# An antibody Fv against a bacterial ribosomal subunit interface protein

The surface covered by this antibody Fv, on a bacterial ribosomal subunit interface protein, combines an exposed strand bearing aromatic and acidic side chains with a neighboring helix rich in charged ones. Every structure and every effect on binding described here comes from a computer prediction, not a measurement.

Target sequence: MKYQITSDNIQISESMKVLAEEKLAKIDGRFTNIPEESKSVRVVLNTSPNDCFEVKIELTVDGHNFFTDETEHTLETALVNAVEELERQIDKSKYWEKDWEEQRESKRFPADDPDAAL

Starting Fv: VH: EVQLVESGPALVKPTQTLTLTCSFSGFSLSTSGVSVSWIRQPPGKALEWLALIESTDDDDYITYSSSLKTRLTISKDTSKSQVVLTMTNMDPVDTATYYCARPVLVPGTNQFVIYLWGRGTLVTVSS VL: QPVLTQPPSASGTPGQRVTISCSGSSSSSFFYPISWYQQVPGTAPKLLIYGNSKRRSGVPDRFSGSKSATSASLAISGLQSEDEADYYCAAQKPSRNGGEVFGGGTKLTVL

This is the structural model for those sequences.
């Protein structure tokens, strides 16, 4: 998986990059059947007021986007919480995974009946 | 027909614990991905999201408003078609109409929308 | 922490077009699609618009929604007296302690 790790307000150390990639390894393992060119992760690591770290993660997998924005007093905790939220969004998308396959085969979706989503 | 109805005390004294019950029909919390939320609205003020419980294949997913997390507990009883919200240490600022609601996933997206709302129940916190 | 800002009030006369804005406090405020809720005084809110611009079944086509990177709008054309209500934009939070964030609401008065 291609990682882009940046910051708006601090220099990213090698140890910070290793920590982020280590925590994100769980996510990479969920998409081994997706081509490398169809998946990427963008991570923004910022400091924020009150001695906090803000971690933003955008995951793109086969045209689908997942996003988290977590703020915690340590970088490791912010990363762990962000990865856990990504995992929750991925797990919640098991209905979406079924619809994903159906959408590839279908050109139409019932847009005016939200109950059809059940 | 999907319905949600809130029940609980209309009056609560400061420091007491509020227990609200959402009784619903037309859907089941035994189905994975199905959820119920609680939202409140102080008189004349904006809506405030409180909590969600969502059924999964494993454990239920539960999340709370970060500012109220230490005071809130949400649970379900699938056999009774009920969701229960408990809020400890009530204060006059917690006076509000409390709604239970049905979020649904919009097909082909990762967006939840609050499709149905209960009528709401007014809870007044006063000595 | 995302905040959605709406004007506290708006007004129009019957037949006019009125637009209600919703502004995010950060770039992540609108990662997820925006929804709009109508609340007639004394009643529960109801879903009006989802997916930025999709109308719920039964909502008249004079209601429309749009979104840019930092703002969203609800437009009501052909304004009618029954449109007098409070209108809330909402967005899903992209965090572990998630759920919905609601705008402060806009009271629409039909003169």
């Amino acid at each position: 998986m291609k990682y882009q790790i940046t910051s708006d307000n601090i220099q990213i150390s090698e140890s910070m990059k290793v920590l982020a990639e280590e925590k994100l390894a769980k996510i990479d393992g969920r998409f081994t059947n997706i081509p490398e060119e169809s998946k990427s992760v963008r991570v923004v690591l910022n400091t924020s007021p009150n001695d906090c770290f803000e971690v933003k993660i955008e995951l793109t997998v086969d045209g689908h986007n997942f996003f988290t924005d977590e703020t915690e007093h340590t970088l490791e905790t912010a990363l762990v919480n962000a990865v856990e939220e990504l995992e929750r969004q991925i797990d919640k998308s098991k209905y979406w995974e079924k619809d994903w396959e159906e959408q590839r085969e279908s050109k139409r979706f019932p847009a005016d009946d939200p109950d059809a989503a059940l | 027909e999907v319905q949600l109805v809130e029940s609980g005390p209309a009056l609560v004294k400061p420091t007491q614990t509020l227990t609200l019950t959402c009784s619903f029909s037309g859907f089941s919390l035994s189905t994975s991905g199905v959820s119920v939320s609680w939202i409140r609205q102080p008189p004349g003020k904006a809506l405030e999201w409180l909590a969600l419980i969502e059924s999964t294949d494993d454990d239920d997913y539960i999340t709370y408003s970060s500012s109220l997390k230490t005071r809130l507990t949400i649970s379900k009883d699938t056999s009774k078609s009920q969701v229960v919200l408990t809020m400890t240490n009530m204060d006059p600022v917690d006076t509000a109409t409390y709604y239970c609601a049905r979020p649904v996933l919009v097909p082909g997206t990762n967006q939840f929308v609050i499709y149905l709302w209960g009528r709401g129940t007014l809870v007044t916190v006063s000595s | 922490q995302p905040v959605l800002t709406q004007p506290p009030s708006a007004s129009g006369t019957p037949g006019q077009r009125v637009t209600i804005s919703c502004s995010g406090s950060s770039s992540s405020s609108f990662f997820y699609p925006i929804s709009w809720y109508q609340q007639v005084p004394g009643t529960a809110p109801k879903l009006l618009i989802y997916g930025n611009s999709k109308r719920r079944s039964g909502v008249p086509d004079r209601f429309s929604g749009s979104k840019s990177a930092t703002s969203a709008s609800l437009a009501i054309s052909g304004l009618q007296s029954e449109d007098e209500a409070d209108y809330y934009c909402a967005a899903q939070k992209p965090s572990r302690n998630g759920g919905e964030v609601f705008g402060g609401g806009t009271k629409l008065t039909v003169l």

Binder residues carry HC (heavy chain) or LC (light chain), and unprefixed residues belong to the target. Numbering is sequential along each chain. Each mutant is built on, and compared with, the best design so far: the incumbent.

At the start, the LC follows the strand from F66 to E70 and reaches the helix at E84 and Q89, while the HC meets R88, K92 and F109.

## The CDR3 loops and the F67 strand

The predicted effect of HC N110H with LC S57R on binding is negative. Beforehand, HC N110 has no stable partner and LC S57 only grazes D112. The mutant cannot be placed reliably on the target, so contacts offer no explanation.

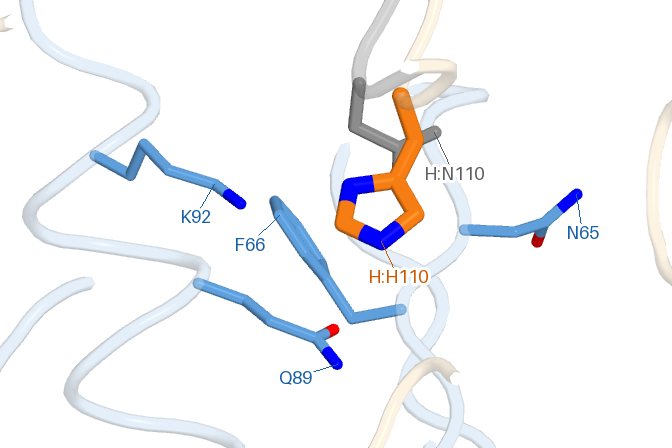
HC N110H overlaid on the earlier pose near N65, F66, Q89 and K92, with the old side chain gray, the new one orange and target residues blue. Each close-up shows one of several predicted models, with close polar atoms joined by dashes; the discussion ignores those that don't recur across predictions.

Basically, HC G108N with LC P94F pushes predicted binding nowhere, and the incumbent stays. LC F94 keeps the proline's contact with F67 and backbone hydrogen bond to D69, and adds T68. HC N108 brushes G63 to N65, where the glycine skimmed W96. As the pose shifts, HC N110 bonds to Q89 but LC S28 leaves F67 and D69, so gains and losses may cancel.

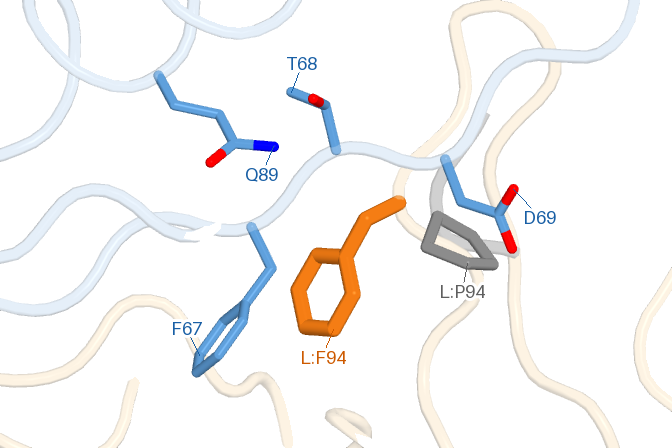
LC P94F beside F67, T68, D69 and Q89.

LC S28N with LC P94T: no real change in predicted binding, and neither swap is kept. LC N28 trades F67 and D69 for D8, E54 and K56, while LC T94 loses the backbone bond to D69. The Fv moves, bringing HC N110 onto F66 and HC Y61 off R88, apparently exchanging one grip for a comparable one.

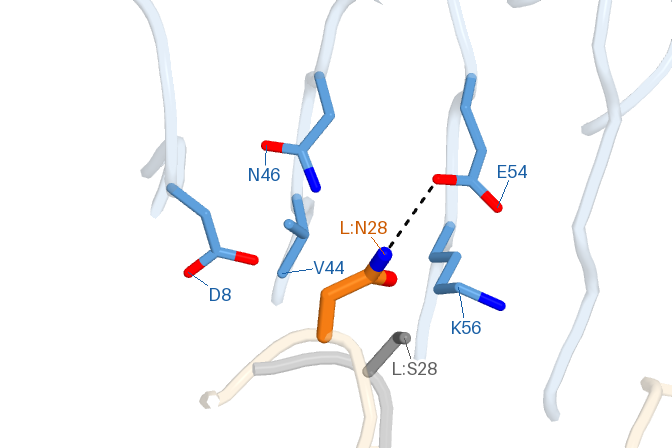
LC S28N near D8, E54 and K56, with the old binder overlaid on the new pose.

HC F112D with LC F31M likely favors complex formation, by a wide margin, and this mutant becomes the incumbent. HC F112 lay against K92; the aspartate forms a salt bridge with it, a natural match for lysine's positive tip. Flexible LC M31 keeps F67 but releases F66, and in the shifted pose LC S27 hydrogen-bonds to K56. The charge pair is an attractive explanation, though the swaps are not tested separately.

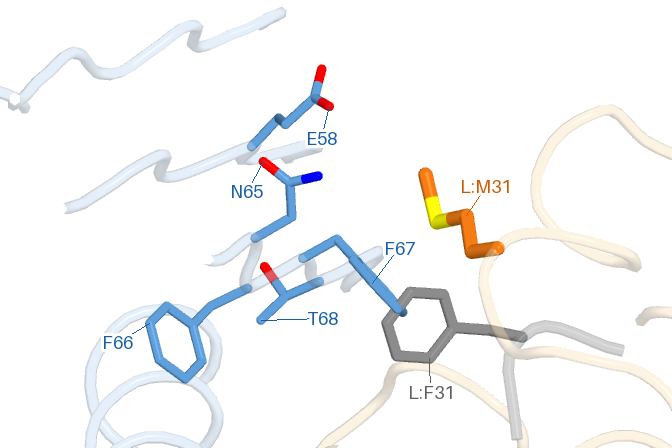
LC F31M near N65, F66, F67 and T68.

The computed effect of LC S28T with LC S95T is strongly negative. The serines hydrogen-bond to D69 and E70, respectively. The threonines keep a hydroxyl yet lose those bonds, and the LC S27 bond to K56 goes too. Their extra methyl groups may fit poorly along this acidic stretch.

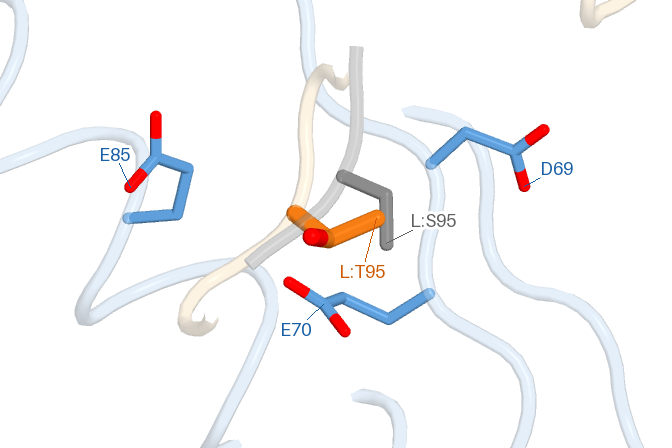
LC S95T near D69, E70 and E85.

## HC CDR3 and the LC around CDR2

Basically, HC L105F with LC Y50F pushes predicted binding upward, and both swaps join the incumbent. The leucine touched K92, Y95 and W96; the phenylalanine rests against K92, S93 and W96, where a flat ring plausibly suits the tryptophan and lysine's hydrocarbon stem. Framework position LC 50 has no lasting contact either way, though it could act indirectly. HC E54 also gains a salt bridge to R88, and LC S57 a backbone bond to D115.

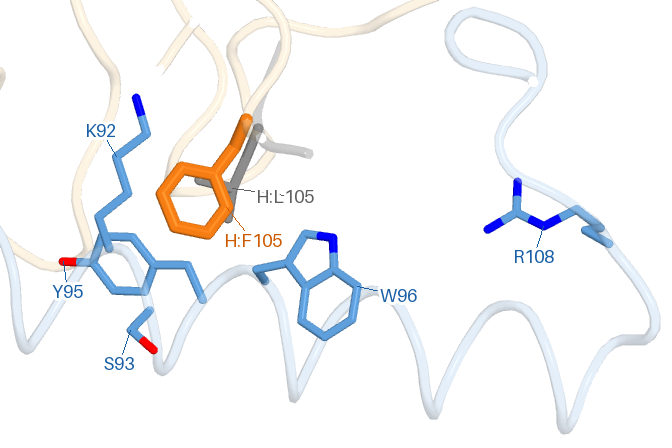
HC L105F among K92, S93, Y95 and W96.

HC N110H with LC S57R, now on this incumbent: a much worse binder in the model. By this stage HC N110 hydrogen-bonds to Q89 and the N65 backbone. Histidine keeps the N65 bond and leans on F66, but loses Q89. LC R57 lies against F109 and D115 without the serine's backbone bond. Both larger side chains seem to exchange specific bonds for looser contact.

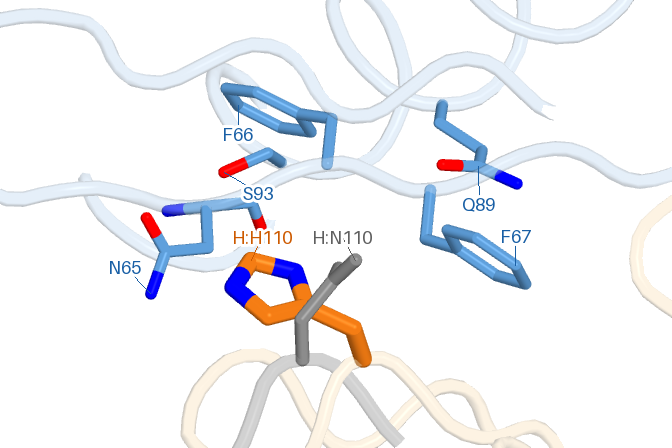
HC N110H near N65, F66, F67 and Q89.

HC N110H with HC L116Y likely disfavors complex formation, and heavily. This time the histidine only contacts F66, losing the bonds to both N65 and Q89. HC Y116 skims D112 to P114, where leucine had no firm partner. Histidine recurs in these setbacks, which casts suspicion on it without isolating it.

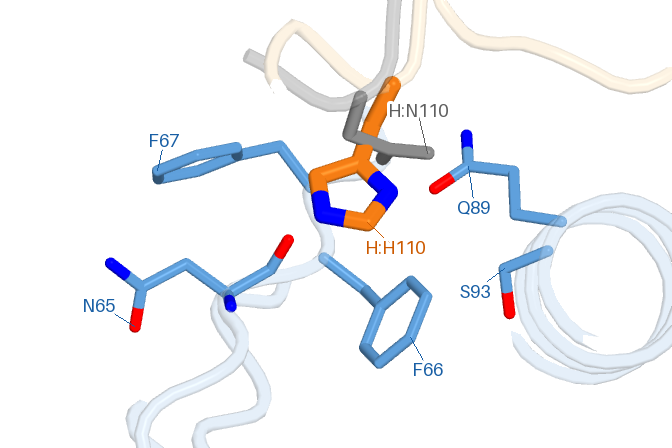
HC N110H near N65, F66, Q89 and S93.

## The CDR2 loops and the K92 helix

The modelled effect of HC S55R with LC R56S is negative. HC 55 only grazes Y95 as either residue, and LC 56 loses a faint touch on D115. LC P94 also drops a backbone bond to T68, but the swapped residues' own contacts explain little.

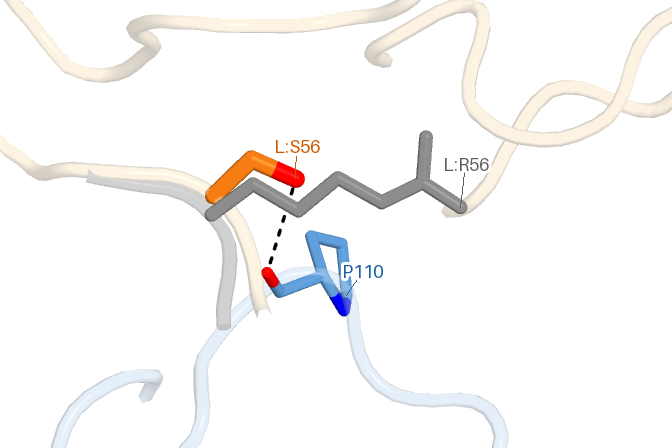
LC R56S near P110, with the old binder overlaid on the new pose.

Basically, HC E54Y with HC Y115W pushes predicted binding sharply downward. HC E54 forms salt bridges with R88 and K92. Tyrosine reaches Y95 and bonds to the K92 backbone, but cannot replace the negative charge, a plausible source of the loss. Meanwhile HC W115 sits on P114 instead of D113, and HC F105 parts from K92.

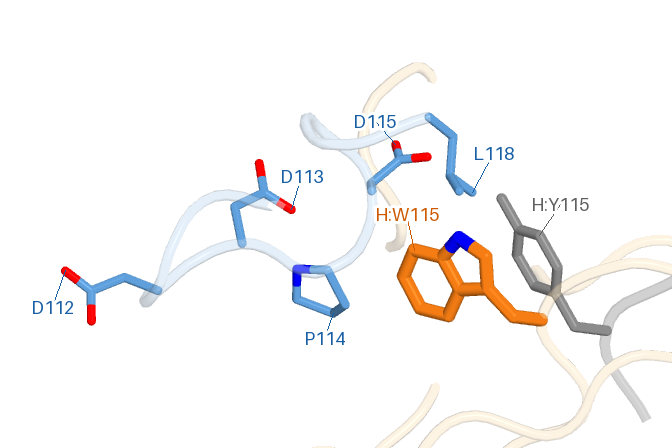
HC Y115W near D113, P114 and D115.

HC N110L with LC S57D: a far worse binder, by prediction. Leucine is close to asparagine in size but has no polar group; it settles on F66 and the bonds to N65 and Q89 vanish. LC D57 loses the bond to D115, perhaps repelled by that acidic region. HC D57 also comes away from Y95.

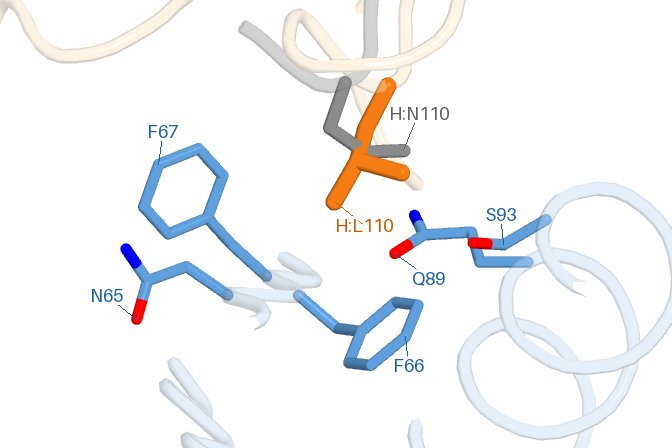
HC N110L near N65, F66, F67 and Q89.

HC G33S with HC S35D likely disfavors complex formation. HC D35 makes a salt bridge to K92 where serine had no regular contact, while HC S33 loses glycine's light touch on K92 and Y95. The pose shifts, costing HC S32 its contact with Y95 and HC D57 its bond there. Another acid at K92 thus guarantees nothing.

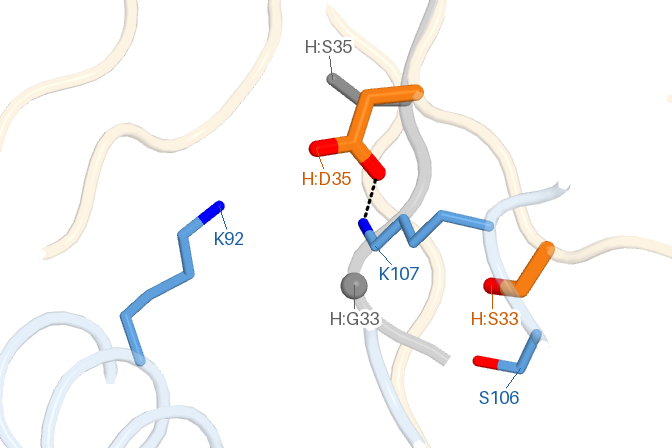
HC G33S and HC S35D near K92, S106 and K107, with the old binder overlaid on the new pose.

## Around Y95 and F67

The predicted effect of HC T56P with LC R56K is markedly negative. HC T56 nestles against Y95 and proline does not, while LC K56 loses the arginine's slight contact with D115. The HC S32 contact and HC D57 bond to Y95 disappear too, suggesting that proline's constrained backbone reshapes the loop.

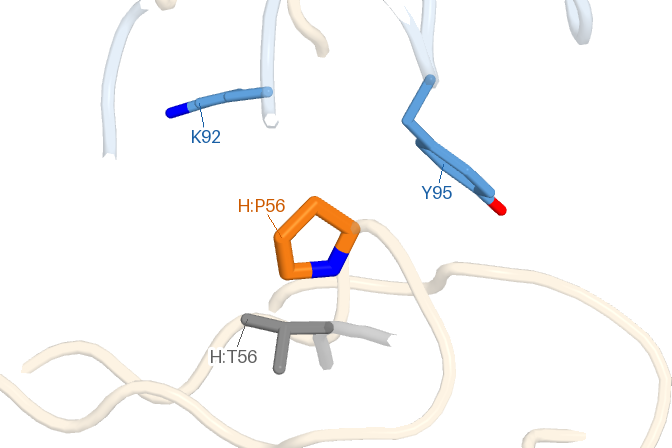
HC T56P near K92 and Y95.

Basically, HC N110D with LC Y32T pushes modelled binding downward. Aspartate lacks asparagine's hydrogen-bond donor, and it turns from N65 and Q89 to H64 and F66. LC Y32 both covers F67 and bonds to Q89, whereas the short threonine hardly reaches F67. Q89 loses its partner on each chain, which may account for the drop.

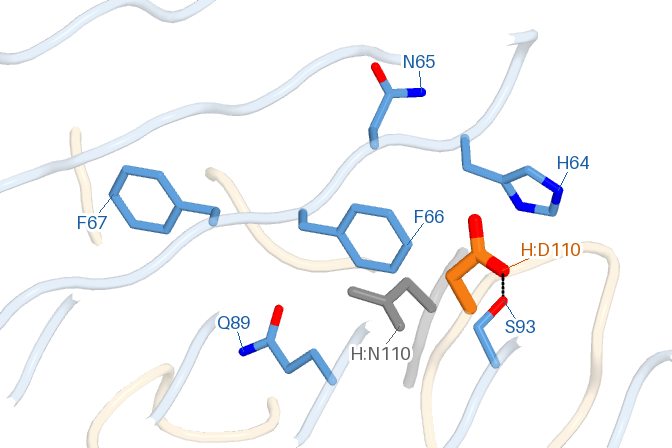
HC N110D near H64, N65, F66 and Q89.

HC S32V with LC F50N: a much worse predicted binder. Valine still touches Y95, as serine did, but HC D57 loses its hold there, and a new salt bridge from LC R56 to D115 does not compensate. LC 50 has no stable target contact before or after, so any harm from losing its ring is presumably indirect.

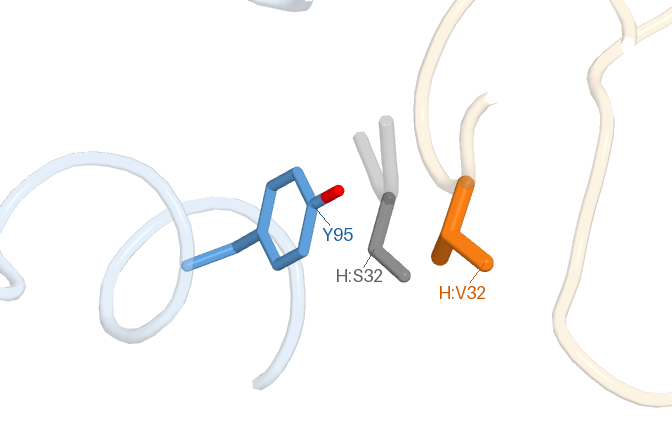
HC S32V beside Y95.

HC S35G with HC S55F likely disfavors complex formation. Neither new residue engages the target steadily, and the serines did little more. In the altered pose HC F105 leaves W96 and LC Y32 loses Q89, hinting that these positions matter through loop shape.

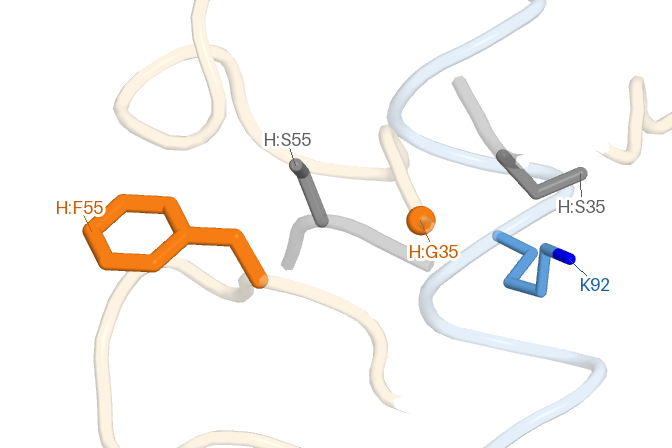
HC S55F and HC S35G near K92.

The computed effect of HC S32P with LC M31F is negative. Proline retains the serine's contact with Y95. The restored phenylalanine touches F67 but not T68, whereas methionine reaches both, and LC Y32 slips off F67. This fits a preference for methionine, although the proline could equally be responsible.

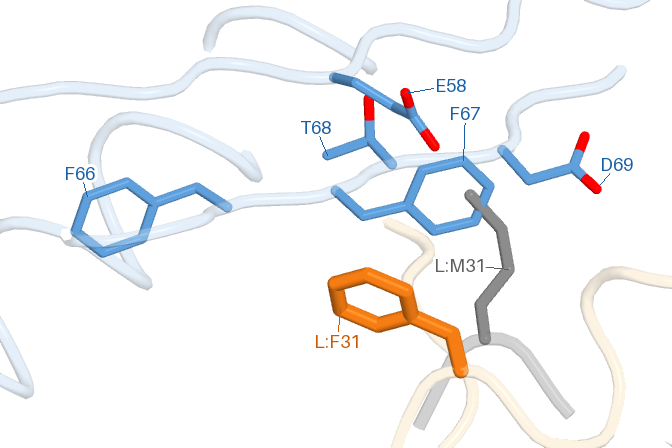
LC M31F beside F66, F67 and T68.

## The whole interface

The best design carries HC L105F, HC F112D, LC F31M and LC Y50F. Its predicted binding is far better than the starting Fv's, with moderate confidence in the modelled interface.

Final Fv: VH: EVQLVESGPALVKPTQTLTLTCSFSGFSLSTSGVSVSWIRQPPGKALEWLALIESTDDDDYITYSSSLKTRLTISKDTSKSQVVLTMTNMDPVDTATYYCARPVFVPGTNQDVIYLWGRGTLVTVSS VL: QPVLTQPPSASGTPGQRVTISCSGSSSSSFMYPISWYQQVPGTAPKLLIFGNSKRRSGVPDRFSGSKSATSASLAISGLQSEDEADYYCAAQKPSRNGGEVFGGGTKLTVL

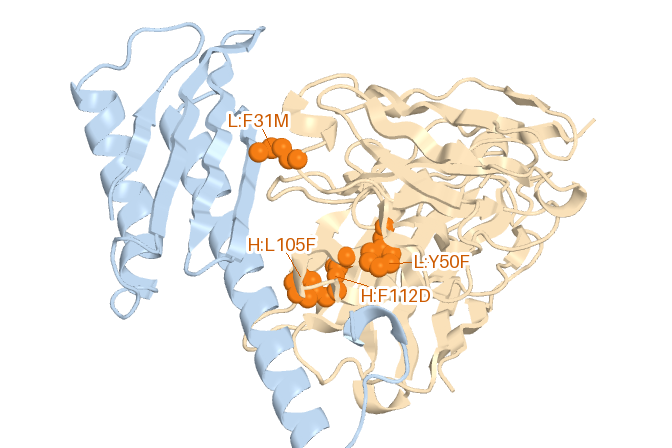
The final complex, target pale blue and binder pale orange, with side chains that differ from the start shown as orange spheres.

Since all swaps come in pairs, preferences at single positions are inferences. On the helix, the predictions favor acids at HC 54 and HC 112, facing R88 and K92, and an aromatic ring at HC 105 against W96. Y95 is best left cradled by HC S32, HC T56 and HC D57. Q89 pairs with the amide of HC N110 and the hydroxyl of LC Y32.

Along the strand, they favor methionine at LC 31 and tyrosine at LC 32 over F67, with small serines at LC 27, LC 28 and LC 95 bonding to K56, D69 and E70. LC 94 supplies backbone bonds, and LC R96 complements E84.

The predictions argue against replacing HC N110, removing the charge at HC 54, giving the LC 28 and LC 95 serines branched replacements, or putting proline at HC 56. They also discourage adding bulk or charge where it dislodges existing hydrogen bonds, especially the one from HC D57 to Y95.